A minibinder against an IS200/IS605 family transposase

A tyrosine, the second of an adjacent pair on one strand, lay at the centre of the site on this IS200/IS605 family transposase from a Candidatus Woesearchaeota archaeon. The binder had 64 residues. All structures and binding outcomes described here were computed, and none came from an assay.

Target sequence, possibly one domain of the protein: MRTKRTRHSVYNINYHMVWCPKYRKKILIGTVKDLVENTIKEICDARGWELISLSVQPDHIHTFLSVSPIFSPMFVVKVLKGATAVRAVKEHRFAKRFWSPSYYVGTAGTVTEKTIQKYIQEQEITR

Starting binder: SLKAEAKRLPREMAQLGFTPIDEDDDGDDGGLSEEEKEEKEEMYYRRVLIFKPIMKSVLKSIAQ

Structure prediction before any mutation:
Amino acid sequence: MRTKRTRHSVYNINYHMVWCPKYRKKILIGTVKDLVENTIKEICDARGWELISLSVQPDHIHTFLSVSPIFSPMFVVKVLKGATAVRAVKEHRFAKRFWSPSYYVGTAGTVTEKTIQKYIQEQEITR
Amino acid sequence: SLKAEAKRLPREMAQLGFTPIDEDDDGDDGGLSEEEKEEKEEMYYRRVLIFKPIMKSVLKSIAQ
Repeated sequence: MRTKRTRHSVYNINYHMVWCPKYRKKILIGTVKDLVENTIKEICDARGWELISLSVQPDHIHTFLSVSPIFSPMFVVKVLKGATAVRAVKEHRFAKRFWSPSYYVGTAGTVTEKTIQKYIQEQEITR
Repeated sequence: SLKAEAKRLPREMAQLGFTPIDEDDDGDDGGLSEEEKEEKEEMYYRRVLIFKPIMKSVLKSIAQ
């Protein structure tokens, strides 16, 4: 899809993106958390990606972003993970591989609160 | 088993709209011995299962 339309035909895509440090280390705390948070905010602002929500937990990151469809989710994740890793390694002496190579991506159209609530309830029953 | 659980988690997440991606999995294991293929597969399963507690937390956050 192109962003050139003038009325209702141009549409951003909302993504959930979830990733974690290598080995799920609980290292996203204190100044490391601040660095990662601020780097993500700066990049989203510079690139025109709307950061709807950002959650940085000790062992993972969950972003909810609105971006132009010209940006693939893989590109967005690569930019965010790359920039945060470079800064974290530079400032905090972490190993070369800061992030796990794995991540999850979901669109707002397929990831819905209602279906998730049902799944969670079913997990509690079948436990 | 590790293998069974590592296959179930991505399938359940996909039903909720989450696609797993592994930047190191290029699908090419050319020239690998059977032992090396088994080791690579086990490492993949371990990377998958690391996300189990993470996705549980993320799903609860979205559902609130």

In the starting model, binder Met13, Phe18, Pro20, Phe51 and Met55 surrounded that tyrosine, target Tyr104. A short binder strand paired with the target's backbone at Tyr103 and Val105, and an acidic loop after it reached target Lys81 and Arg97. Both binder helices touched the target helix carrying Ile116 and Tyr119. Each swap was made in the binder, on the running best, which at first was the starting design.

Variant 1. With aspartate 24 to glutamate and isoleucine 50 to methionine, the complex was predicted to be tighter than the starting one. Loop residue Glu24 kept the salt bridge to target Arg97 and the contact with Pro101, while Met50, in the second helix, lay against target Tyr23 and Arg24 as isoleucine had. Elsewhere, binder Asp22 gained a hydrogen bond to target Ser102, and binder Leu59 and Lys60 reached Ile120, though a few other contacts lapsed. The more flexible side chains may have let the binder settle differently, but neither could be credited alone. Both swaps were carried forward.

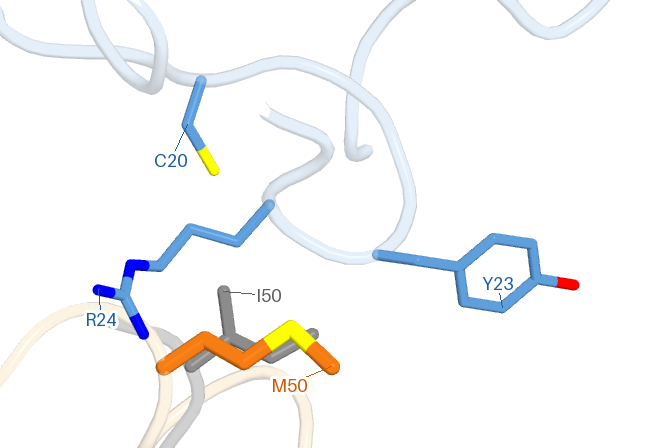
Isoleucine 50 to methionine beside target Cys20, Tyr23 and Arg24, with the old side chain gray, the new one orange and the target's residues blue. Only one of the repeated predictions is pictured each time, with dashes for its possible hydrogen bonds; the discussion ignores those that don't recur across predictions.

Variant 2. For phenylalanine 18 to asparagine with phenylalanine 51 to leucine, predicted affinity declined steeply. Phe18, in the loop before the binder's strand, had covered target His16, Tyr104 and Gly106. Phe51, in the second helix, had spanned target Val18 to Cys20 and Ser102 to Tyr104. Without them the binder could not be placed reliably. Losing two broad hydrophobic rings was a plausible cause, and the pair was dropped.

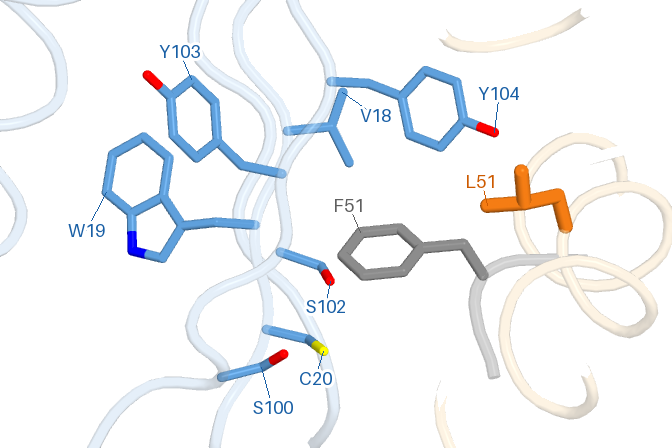
Phenylalanine 51 to leucine, overlaid on the earlier design's pose, among target Val18, Trp19, Cys20, Ser102, Tyr103 and Tyr104.

Variant 3. The computed effect of aspartate 22 to asparagine with leucine 59 to tyrosine was negative. On the binder's strand, Asn22 gave up the hydrogen bond to target Ser102 and only grazed the surface. Tyr59 met the same target residues as leucine had, Ile116, Tyr119 and Ile120, but binder Met13 lost touch with Tyr119. The neutral amide may have been a poorer acceptor, or the ring too bulky between the helices. Neither swap was kept.

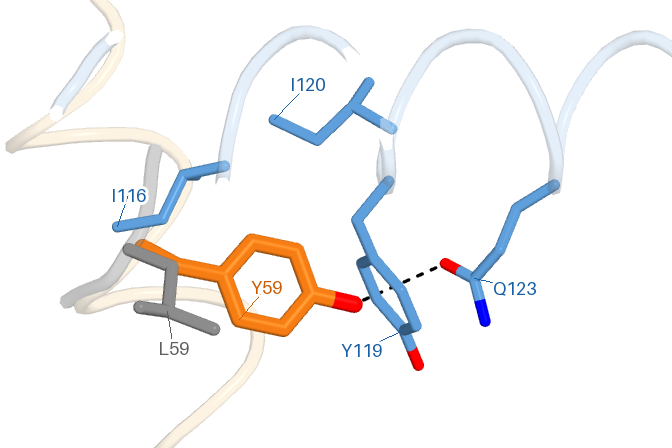
Leucine 59 to tyrosine facing target Ile116, Tyr119, Ile120 and Gln123.

Variant 4. Phenylalanine 18 to tyrosine with glutamate 24 to serine seemed, in the model, to hurt binding. Tyr18 preserved the ring's contacts and added a hydrogen bond to target His16. Ser24, short and uncharged, still touched target Pro101 but lost the salt bridge to Arg97. That loss offered the simplest explanation, although a cost of burying the tyrosine hydroxyl could not be excluded. The running best stood.

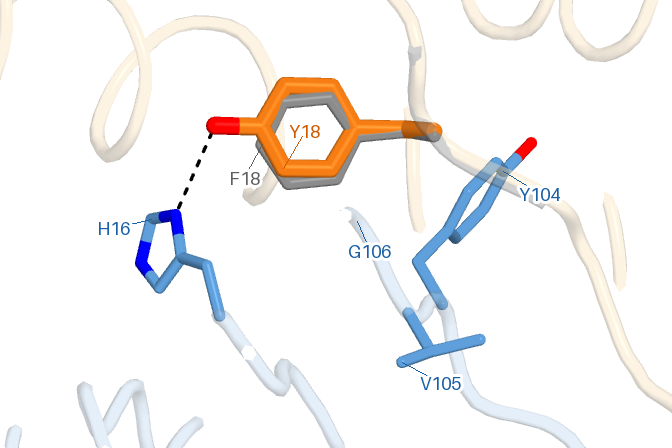
Phenylalanine 18 to tyrosine near target His16, Tyr104, Val105 and Gly106.

Variant 5. In the modelled complex, the threonine 19 to isoleucine variant bound about as favorably as the running best. This strand position held target Val105 through a hydrogen bond between backbones, which either β-branched residue could support. The swap was not adopted.

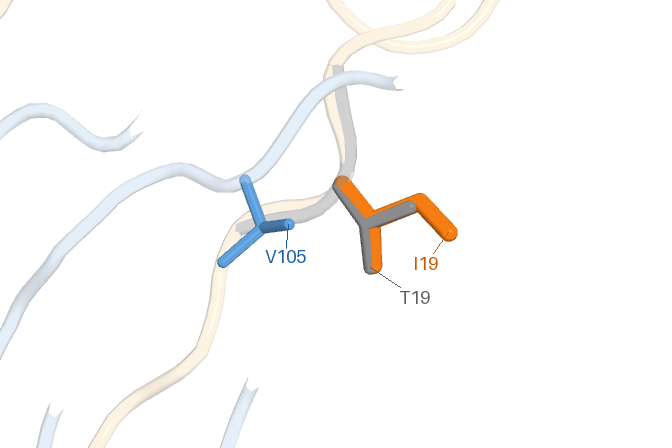
Threonine 19 to isoleucine opposite target Val105.

Variant 6. Proline 20 to phenylalanine was predicted to be affinity-enhancing. Proline, in the binder's strand, had touched only target Tyr104, whereas the new ring lay against both Tyr104 and Ser102. Its neighbor, binder Ile21, lost a contact with target Met74. The gain belonged to this lone swap and probably came from wider coverage of the target strand, perhaps helped by a backbone freed of proline's constraint. This variant became the running best.

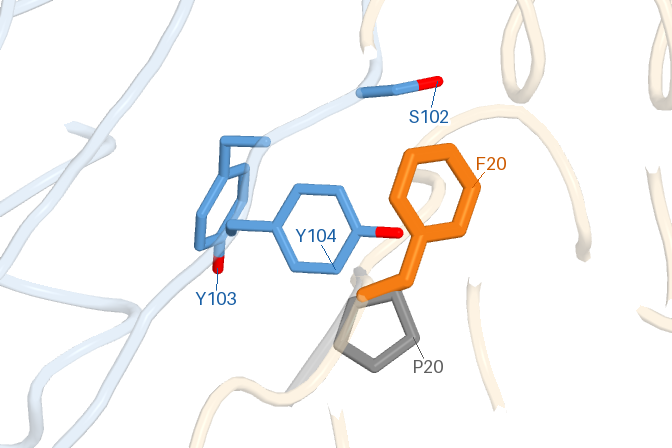
Proline 20 to phenylalanine alongside target Ser102, Tyr103 and Tyr104.

Variant 7. The complex bearing arginine 8 to lysine and threonine 19 to isoleucine was predicted to be no different from the running best. Lys8, in the first helix, still left a positive charge near target Arg127, so any repulsion presumably remained. Ile19 kept the backbone bond to target Val105. Both swaps were set aside.

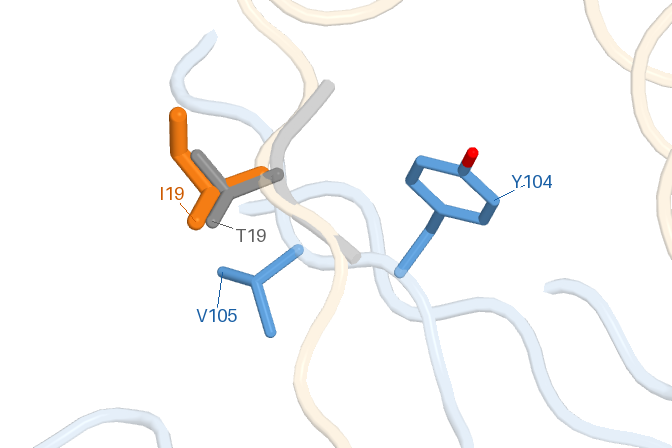
Threonine 19 to isoleucine next to target Tyr104 and Val105.

Variant 8. For phenylalanine 51 to tryptophan with lysine 56 to leucine, computed affinity held steady. Trp51 covered the same patch as phenylalanine and added a hydrogen bond to target Ser102. Leu56, in the same helix, reached target Tyr119 and Gln123, where lysine had made no lasting contact. However, binder Asp22 lost its own bond to Ser102, and binder Glu23 its salt bridge to Lys81. Gains and losses may have cancelled, and the pair was not kept.

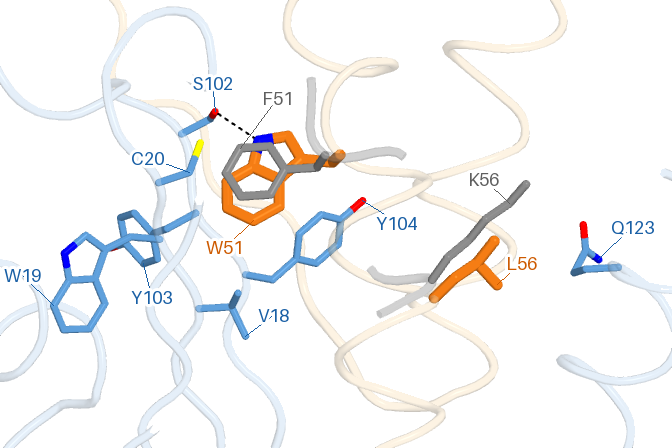
Phenylalanine 51 to tryptophan and lysine 56 to leucine, with target Val18, Trp19, Cys20, Ser102, Tyr103, Tyr104 and Gln123.

Variant 9. The predicted effect of threonine 19 to isoleucine with serine 57 to aspartate was neutral. Ile19 again paired with target Val105. Position 57, in the second helix, only brushed target His60 with either side chain, so the added charge apparently found no useful partner. The running best was unchanged.

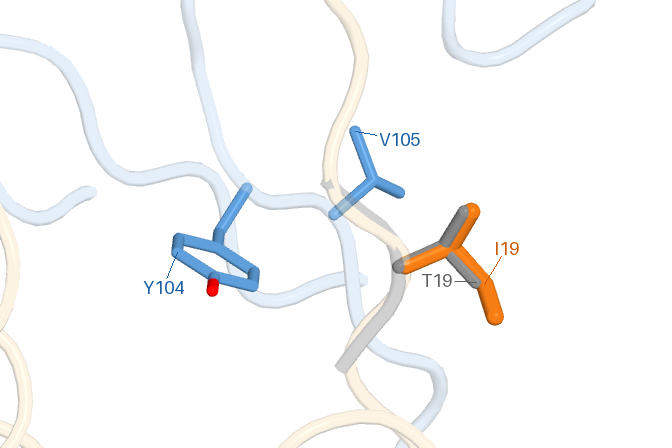
Threonine 19 to isoleucine by target Tyr104 and Val105.

Variant 10. Threonine 19 to isoleucine, now alone on the design carrying Phe20, appeared binding-neutral in the model. The backbone bond to target Val105 persisted, and the more hydrophobic side chain found nothing new to touch. Threonine stayed.

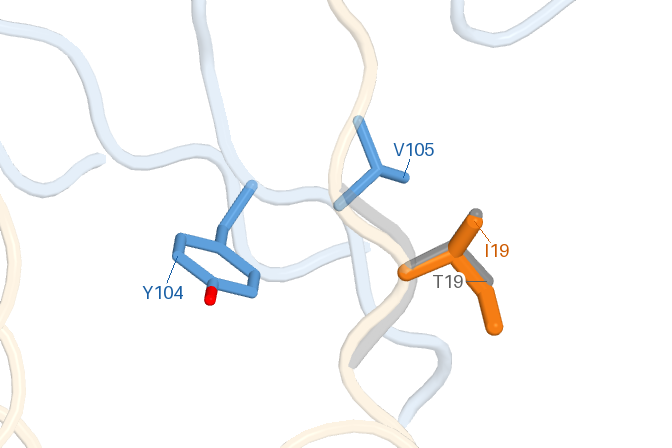
Threonine 19 to isoleucine across from target Tyr104 and Val105.

Variant 11. In the computed complex, the variant with glutamate 23 to alanine and methionine 55 to lysine bound far less favorably than the running best. Ala23 kept the loop's backbone bond to target Pro101 but lost the salt bridge to Lys81 and the contact with Tyr103. Met55, in the second helix, had rested on target Val18 and Tyr104, and lysine made no stable contact there. Binder Glu12 and Met13 also parted from target Tyr119. Since variant 8 had lost the same salt bridge without net harm, a charge at the hydrophobic position was the stronger suspect, though it was never tested alone. Both swaps were discarded.

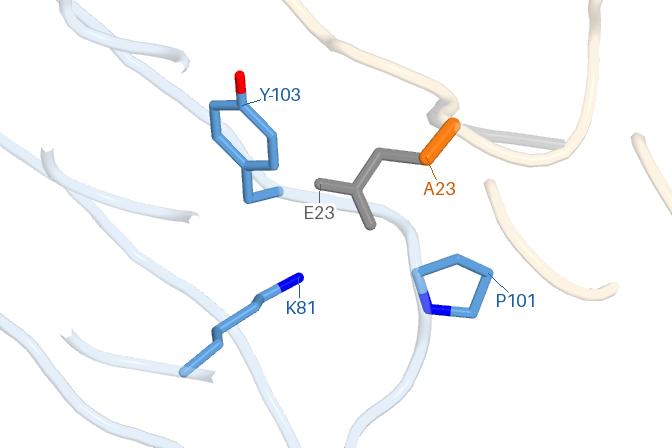
Glutamate 23 to alanine near target Lys81, Pro101 and Tyr103.

Variant 12. Threonine 19 to isoleucine with lysine 56 to leucine was predicted to be affinity-preserving. Ile19 maintained the strand pairing with target Val105, and Leu56 picked up a contact with target Gln123. A leucine against a polar side chain at the rim probably buried little useful surface. Neither swap was retained.

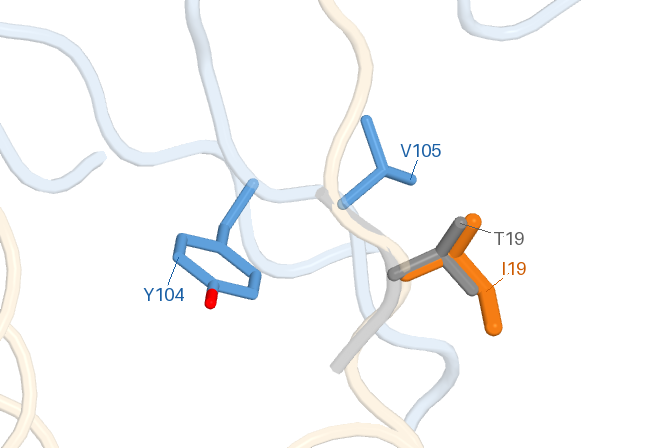
Threonine 19 to isoleucine adjoining target Tyr104 and Val105.

Variant 13. With lysine 56 to leucine alone, the modelled complex was about as tight as the running best. Leucine again touched target Gln123, which lysine had not done, without evident benefit. This suggested that Trp51 in variant 8 had also been roughly neutral. Lysine stayed.

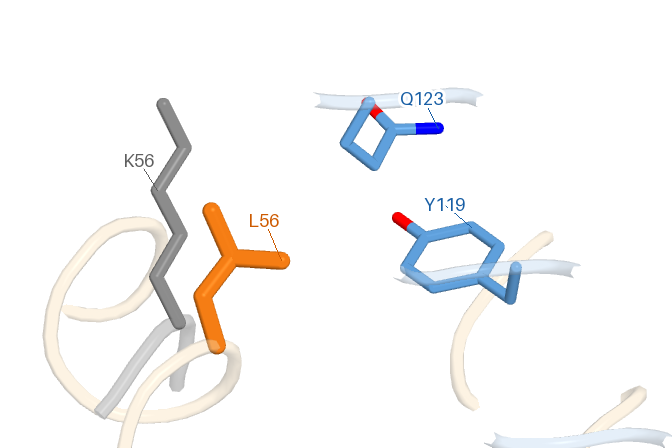
Lysine 56 to leucine near target Tyr119 and Gln123.

Variant 14. For phenylalanine 18 to glutamate with isoleucine 62 to tyrosine, predicted affinity fell sharply. Glu18 formed a hydrogen bond to target His16 and still touched Tyr104, but no longer covered Gly106. Tyr62, near the end of the second helix, kept isoleucine's contacts with target His16 and His62, hydrogen-bonded to both and reached Ile116. The new bonds may not have repaid the lost ring and the cost of stripping water from a carboxylate, and Tyr62 may have crowded the site. The pair was rejected.

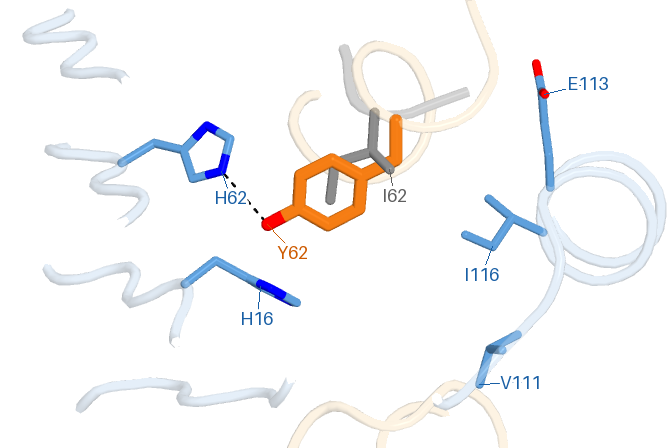
Isoleucine 62 to tyrosine among target His16, His62, Val111, Glu113 and Ile116.

Variant 15. The modelled effect of glutamate 24 to aspartate with alanine 63 to leucine was neutral. Asp24 held the salt bridge to target Arg97, suggesting that charge mattered more than length here. Leu63, at the helix tip, added target Glu113 to alanine's contacts with Ile116 and Gln117, but lost the backbone hydrogen bond to Gln117. The exchange looked even, and neither swap was adopted.

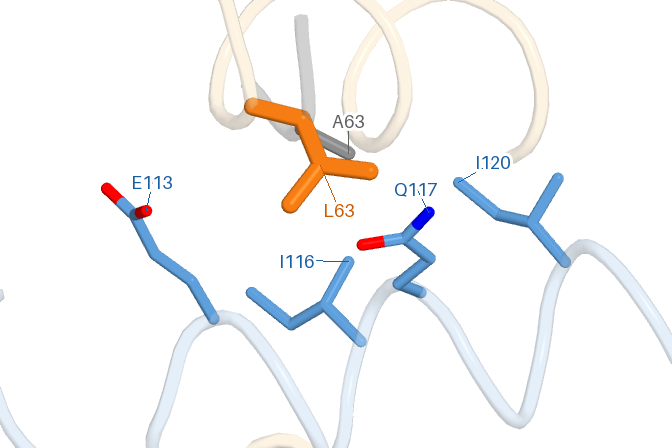
Alanine 63 to leucine beside target Glu113, Ile116, Gln117 and Ile120.

Variant 16. Glycine 17 to proline with phenylalanine 51 to leucine was predicted to hurt binding severely. Gly17, in the loop after the first helix, had skimmed target Val105 to Thr107 and Thr110, whereas Pro17 lay against Tyr119. Binder Glu12 and Met13 lost that tyrosine, suggesting that the rigid proline had displaced the helix. Leu51 no longer reached target Val18 or Tyr103. Both variants containing Leu51 thus fared very poorly, but each carried a second swap that could share the blame. The running best stood.

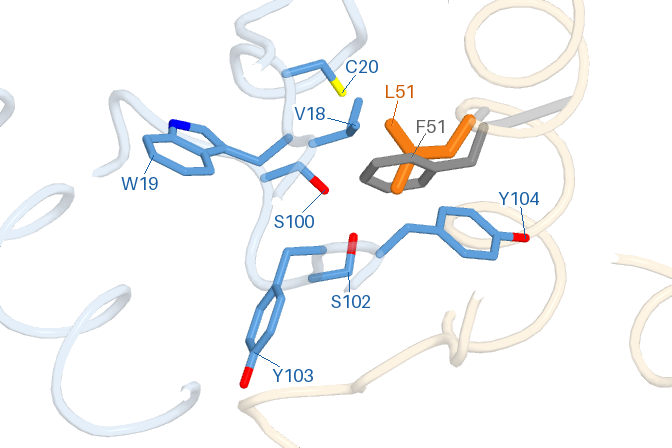
Phenylalanine 51 to leucine facing target Val18, Trp19, Cys20, Ser102, Tyr103 and Tyr104.

The best design overall was variant 6, which carried aspartate 24 to glutamate, isoleucine 50 to methionine and proline 20 to phenylalanine. It was predicted to bind better than the start, with a confidently modelled interface.

Final binder: SLKAEAKRLPREMAQLGFTFIDEEDDGDDGGLSEEEKEEKEEMYYRRVLMFKPIMKSVLKSIAQ

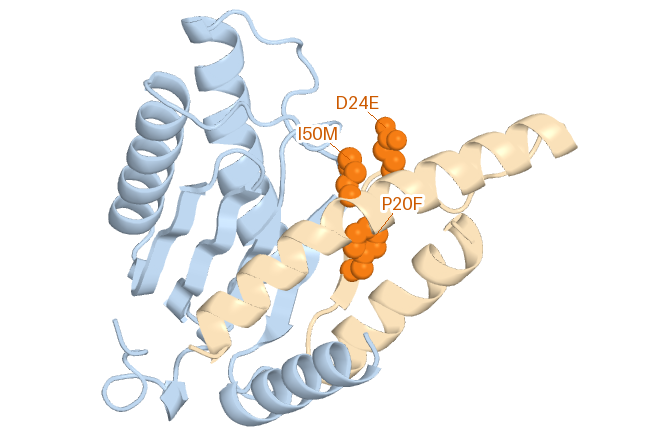
The whole final complex, with the target pale blue, the binder pale orange and the side chains that differ from the start as orange spheres.

The predictions favored a hydrophobic, largely aromatic cover around target Tyr104 and Val18: phenylalanine at binder positions 18 and 20, phenylalanine or tryptophan at 51, and methionine at 55. Only Phe20 was shown to help on its own. The binder's strand paired with target Tyr103 and Val105 through its backbone, and position 19 accepted threonine or isoleucine. The better models also kept acids at 22, 23 and 24, facing target Ser102, Lys81 and Arg97, and aliphatic side chains at 50, 59 and 62. The swaps tried at 8, 56, 57 and 63 made little predicted difference. On the evidence of paired swaps, the changes to avoid were a polar or charged replacement for the ring at 18, a smaller side chain at 51, a charge at 55, proline at 17, tyrosine at 59 or 62, and removal of the loop's acidic partners for the target's basic residues.